Mutations at the interface between a nanobody and LivF

LivF is the ATP-binding protein of a high-affinity transporter of branched-chain amino acids in Pseudomonadota. The site considered here is mostly helical, with smaller contributions from loops and a strand, and it mixes acidic, basic, polar and hydrophobic side chains.

The target sequence, which may cover only one domain, is: MEQNELNNKILSIDNIYGGYGGVNILNGISLHVKNSEIVVIIGPNGSGKSTTMKSICGLVDINSGSIIFKGKEISNMRTDKITSFKIGYVPQENNIFSSLSVEENLEMGAYSEKKGKYNLKNSIERIYKIFPPLKDKQKQAAINLSGGQRQMVAIGRALMLDPDLLLLDEPTAGLSPKFTQLIFDKIVEINNLGVSILMVEQNAKEALSFADRAYVLVMGKNRFEDTGENLLNSEEIGKMFLGG

The binder is a nanobody (VHH) of 126 residues, which starts as: EVQLVESGGGLVQPGGSLRLSCAASGFSSILRYTIHWVRRAPGKGEELVARIRPKRGKTYYADSVKGRFTISADISKNTAYLQMNSLRVEDTAVYYCARSHFYISGSDSLDGLDHWGQGTLVTVSS

Numbering is sequential along each chain and follows no antibody scheme. All structures and effects come from computational prediction, with nothing measured in the laboratory.

In the starting model, all three of the binder's complementarity-determining regions (CDRs) reach the target. CDR1 lies along the helix carrying target Asp185 and Glu189, CDR2 meets target Asn191 and Asp212, and CDR3 rests near target Ser209 and Glu229. Each variant is made from, and compared with, the best design so far, called the working design.

The Lys55His variant is predicted to engage the target more strongly. In CDR2, the lysine lies against target Val188 and Asn191 and hydrogen bonds to the latter. Histidine keeps that bond and the Val188 contact with a less flexible side chain, which may be easier to hold in place. Elsewhere, binder Ser28 gains a hydrogen bond to target Glu189, and binder Arg53 replaces binder Tyr103 in bonding to the backbone of target Ser209. This variant becomes the working design.

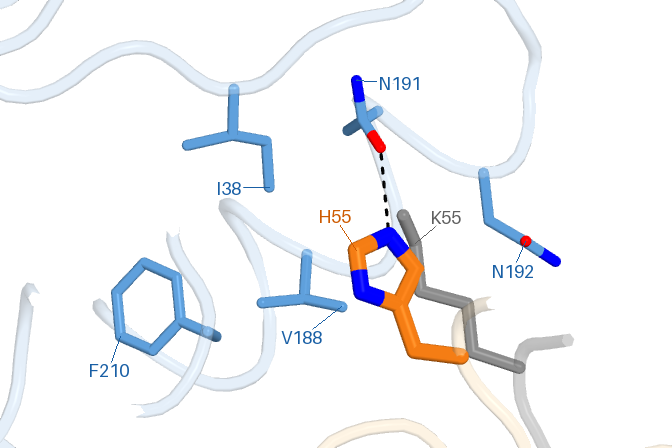
Lys55His is shown with target Val188, Asn191 and Asn192, with the old side chain in gray, the new one in orange and target residues in blue. In every panel, a dashed line is a polar contact in that particular model; only those that persist from model to model count as bonds in the text.

Set against the working design, the Tyr103Lys variant is a much weaker binder in the model. Either side chain at this CDR3 position only grazes target Glu229, so direct contacts do not explain the loss. In CDR1, however, Ser28 and Tyr33 lose their hydrogen bonds to target Glu189 and Asp185, respectively, suggesting that the ring helps position the binder as a whole. Tyrosine is retained.

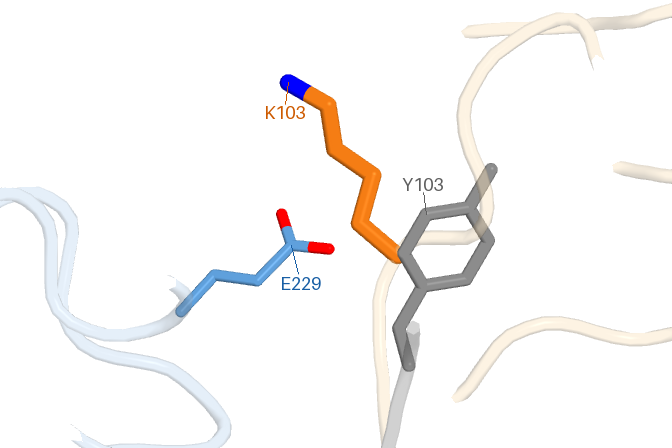
Tyr103Lys is shown with target Glu229.

The main predicted effect of Leu31Tyr+Lys58Tyr+His101Glu is to weaken the interaction greatly. Beforehand, binder Leu31 nestles among target Val188, Glu189 and Asn192, binder Lys58 brushes target Glu229, and binder His101 hydrogen bonds to target Glu206. Afterwards the nanobody cannot be placed reliably. Crowding by Tyr31 and repulsion between Glu101 and target Glu206 are both plausible, but neither is isolated. The variant is discarded.

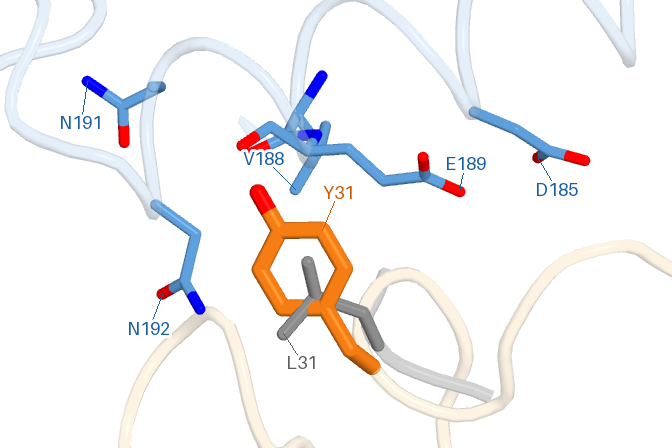
Leu31Tyr is superimposed on the earlier design's pose, with target Val188, Glu189 and Asn192.

In terms of computed binding, Arg53Ser is a large step backward. The CDR2 arginine hydrogen bonds to the backbone of target Ser209, whereas serine, probably too short to reach, makes no lasting contact. The bond from binder Ser28 to target Glu189 also disappears, and arginine stays.

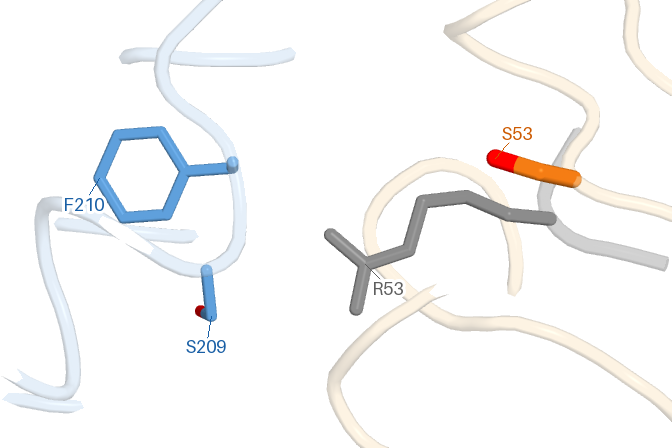
Arg53Ser is shown with target Ser209 and Phe210.

When Phe102Ile+Tyr103Phe+Ser105Thr is introduced into CDR3, predicted affinity falls. Binder Phe102 rests against target Ser209 and Leu232, but isoleucine only skims Leu232. Position 103 remains at the margin of target Glu229, and Thr105 preserves the serine's hydrogen bonds to that glutamate. Lost aromatic packing at 102 is the most visible change, although the mutations cannot be separated. None is kept.

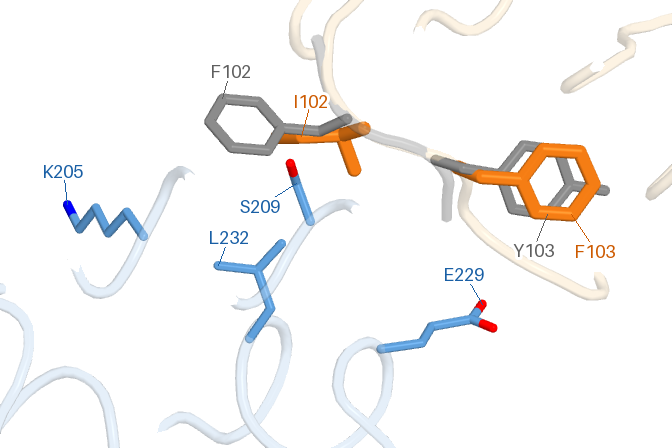
Phe102Ile+Tyr103Phe is shown with target Lys205, Ser209, Glu229 and Leu232.

The Ser29Gly variant's engagement with the target is expected to remain steady. This CDR1 serine hardly reaches target Glu189, so glycine, which makes no consistent contact, has little to forfeit. Binder Ser28 meanwhile exchanges its bond to target Glu189 for packing against target Asp185. The working design is unchanged.

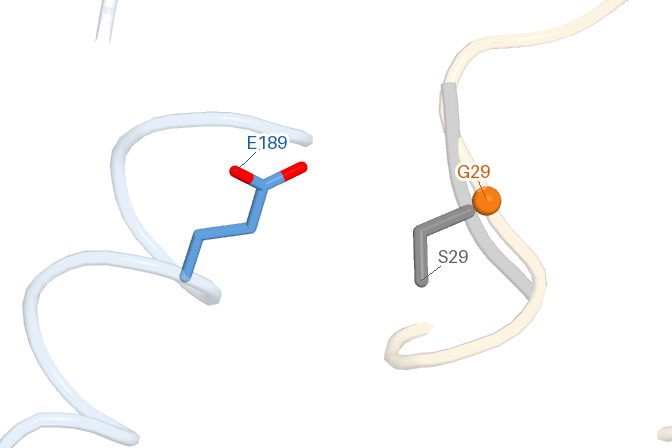
Ser29Gly is shown with target Glu189.

Compared with the working design, Ser28His+Ser29Thr+His101Leu is predicted to be a stronger binder. Where binder Ser28 hydrogen bonds to target Asp185 and Glu189, histidine lies across Leu182, Asp185 and Lys186 and bonds to Lys186 and Glu189. Binder Thr29 adds packing against target Asp185, and Leu101 trades a hydrogen bond to target Glu206 for packing against that residue and Ser209. Binder Tyr33 shifts from target Asp185 to Gln181. Broader coverage of the helical surface may explain the gain, and all three mutations are carried forward.

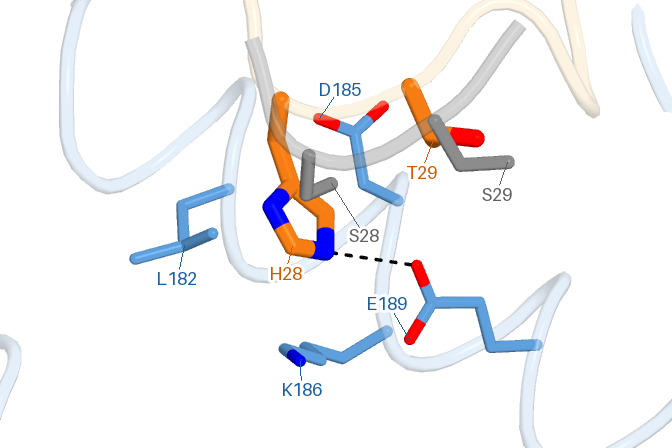
Ser28His+Ser29Thr is shown with target Leu182, Asp185, Lys186 and Glu189.

The central point about His28Thr is that it weakens the modelled interaction. Threonine makes only glancing contact with target Leu182, Asp185 and Glu189, losing the histidine's packing and hydrogen bonds. This single change suggests that the imidazole, a flat ring with polar nitrogens, suits this stretch of helix. Histidine is retained.

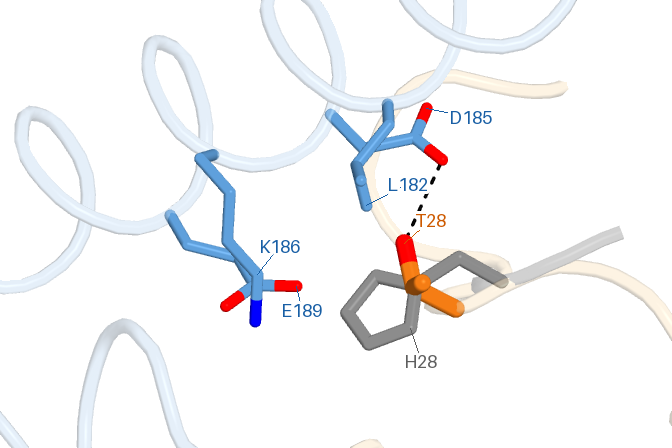
His28Thr is shown with target Leu182, Asp185, Lys186 and Glu189.

For predicted binding, His28Phe+Thr29Trp+Leu101Lys is a major setback. Both new CDR1 rings merely brush target Asp185, where their predecessors sit closely, and phenylalanine cannot reproduce the histidine's hydrogen bonds. Binder Lys101 forms a salt bridge with target Glu206 but gives up the leucine's packing. Added bulk and a new charge pair apparently fail to compensate, and the variant is set aside.

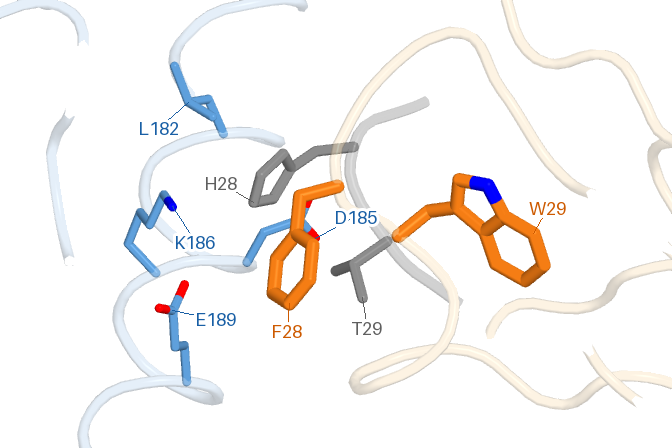
His28Phe+Thr29Trp is shown with target Leu182, Asp185, Lys186 and Glu189.

With His28Phe+Tyr33Ile+Ile104Asn in the binder, computed affinity drops sharply. Phe28 again keeps only a faint contact with target Asp185, and Ile33 loses the tyrosine's hydrogen bond to target Gln181. Position 104 remains peripheral to target Glu229, which gains a salt bridge with binder Lys58. The loss of polar contacts in CDR1 is a reasonable, though unisolated, explanation. The working design stands.

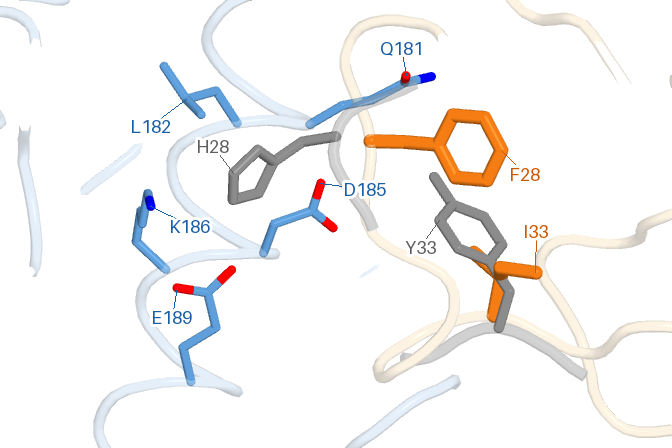
His28Phe+Tyr33Ile is shown with target Gln181, Asp185, Lys186 and Glu189.

The Arg53Lys variant is predicted to engage the target about as well as the working design. Lysine preserves the hydrogen bond to the backbone of target Ser209, which suggests that a long, positively charged donor is sufficient here. With no gain, arginine stays.

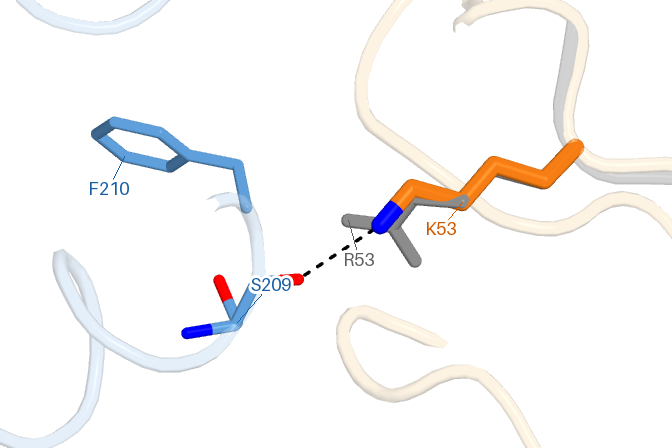
Arg53Lys is shown with target Ser209 and Phe210.

Beside the working design, His28Arg+Leu101Thr+Tyr103Arg is modelled as a far weaker binder. Arg28 retains packing against target Leu182 but loses the histidine's hydrogen bonds and brings a positive charge close to target Lys186. Binder Thr101 scarcely reaches target Ser209, and binder Arg32 and Tyr33 lose hydrogen bonding to target Gln181. Binder Arg103 gains a salt bridge with target Asp212 and leans against Glu229, apparently too little to offset the losses. The variant is dropped.

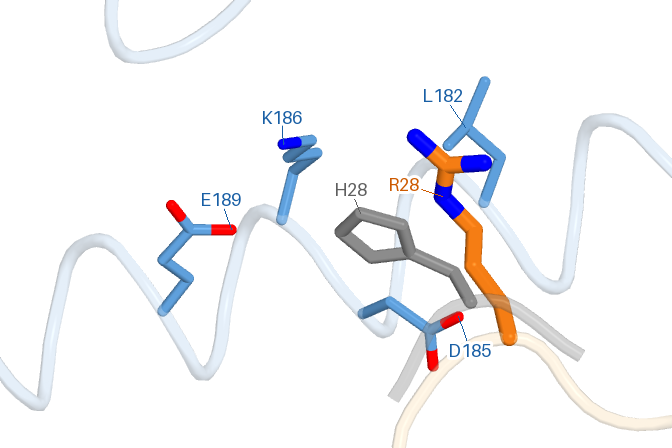
His28Arg is shown with target Leu182, Asp185, Lys186 and Glu189.

What matters about Arg53Ser+Leu101Lys+Ser105Thr is that it greatly weakens the predicted interaction. Binder Ser53 again loses the bond to target Ser209, Lys101 replaces packing with a salt bridge to target Glu206, and Thr105 maintains the bonds to target Glu229. Since Arg53Ser is very damaging alone in an earlier background, the result says little about its companions. None is carried forward.

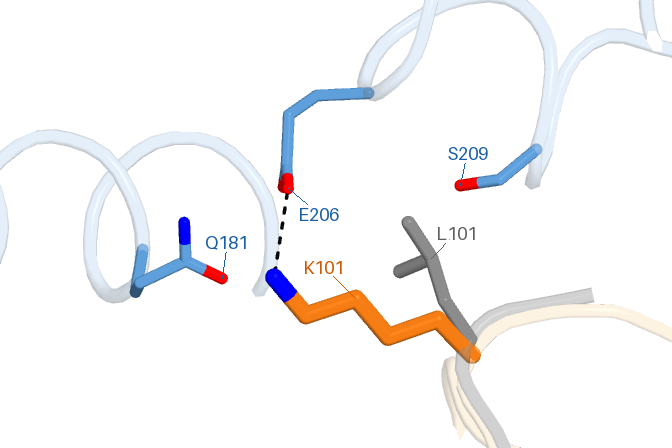
Leu101Lys is shown with target Gln181, Glu206 and Ser209.

In terms of expected binding, Thr29Arg+Arg32His+His55Asn is a long step back. In the working design, binder Arg32 hydrogen bonds to target Gln181, lies along Phe184, Asp185 and Val188, and forms a salt bridge with Asp185. Binder Thr29 also meets target Asp185, while His55 contacts target Val188, Asn191 and Asn192. The variant has no dependable placement, so its contacts cannot be read. Histidine lacks arginine's reach and steady charge, which may contribute, but any of these mutations could be responsible. All are rejected.

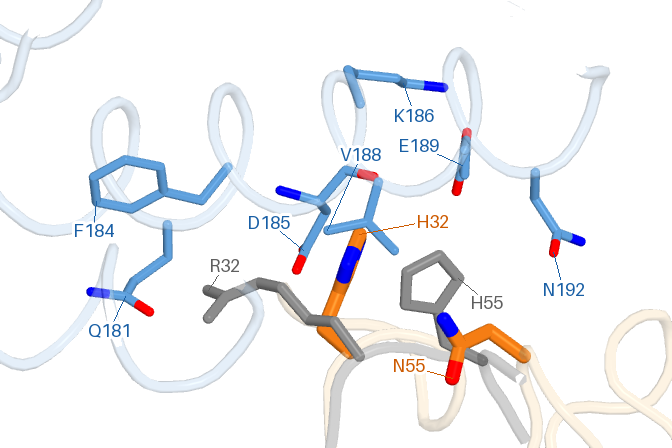
Arg32His+His55Asn is superimposed on the earlier design's pose, with target Gln181, Phe184, Asp185, Val188 and Asn192.

When Arg53Asn enters the binder, predicted affinity falls steeply. The bond to the backbone of target Ser209 is lost, nothing stable replaces it at this position, and the nanobody adopts a different pose. Asparagine can donate hydrogen bonds, so the missing property is probably length, charge or both. Arginine is kept.

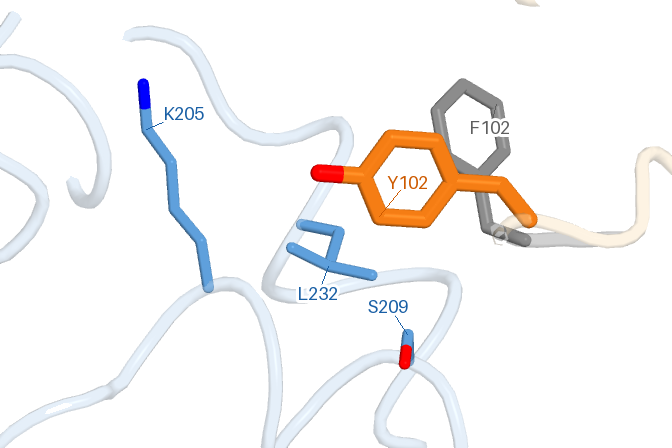
Arg53Asn is shown with target Ser209 and Phe210.

The Phe102Tyr variant's engagement with the target is predicted to hold steady. Both rings rest against target Ser209 and Leu232, and the hydroxyl appears to add nothing. Phenylalanine remains.

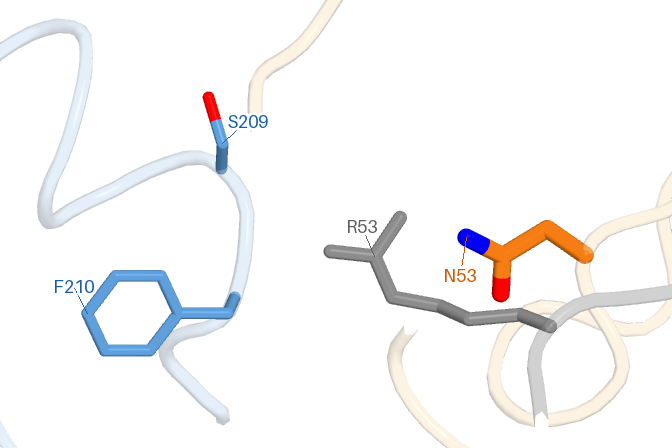
Phe102Tyr is shown with target Lys205, Ser209 and Leu232.

Set against the working design, Tyr103Trp+Ile104Ser+Leu113Ile is computed to be a stronger binder. The contacts do not explain why: in CDR3, positions 103 and 104 only graze target Glu229 before and after, and position 113 has no persistent contact with the target. An effect on loop shape is possible, but no single mutation can be credited. All three are adopted.

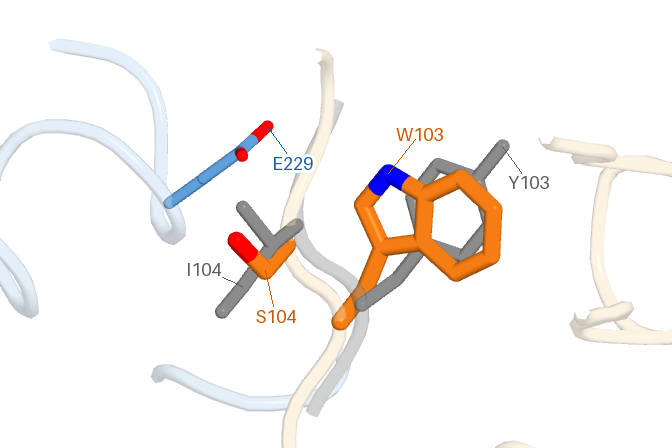
Tyr103Trp+Ile104Ser is shown with target Glu229.

This variant is the best design overall and is predicted to bind far better than the starting nanobody. It carries Ser28His+Ser29Thr+Lys55His+His101Leu+Tyr103Trp+Ile104Ser+Leu113Ile, and its interface is modelled with confidence.

Its sequence is: EVQLVESGGGLVQPGGSLRLSCAASGFHTILRYTIHWVRRAPGKGEELVARIRPHRGKTYYADSVKGRFTISADISKNTAYLQMNSLRVEDTAVYYCARSLFWSSGSDSLDGIDHWGQGTLVTVSS

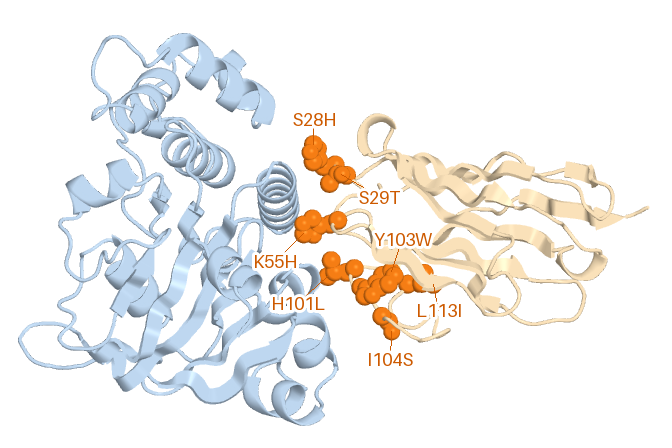
The final complex is shown with the target in pale blue, the binder in pale orange and the side chains that differ from the start as orange spheres.

The predictions favor a binder that combines packing with hydrogen bonding along the target's helical stretch from Gln181 to Asn192. Single mutations support histidine over threonine at binder position 28 and over lysine at 55. Binder Leu31, Arg32 and Tyr33 complete this surface, although none is tested alone. Position 53 calls for a long, positive donor, arginine or lysine, that reaches the backbone of target Ser209. In CDR3, the favored designs have leucine at 101 against target Glu206 and Ser209, phenylalanine or tyrosine at 102 against target Ser209 and Leu232, and tyrosine or tryptophan at 103, whose role seems indirect. Binder Arg56 and Ser105 supply polar partners for target Asp212 and Glu229, respectively.

The predictions disfavor short side chains at binder position 53, lysine at 103, and replacements at 28 that forfeit the histidine's hydrogen bonds. Although the site is rich in acidic residues, they also disfavor variants that gain salt bridges while giving up established packing and hydrogen bonds.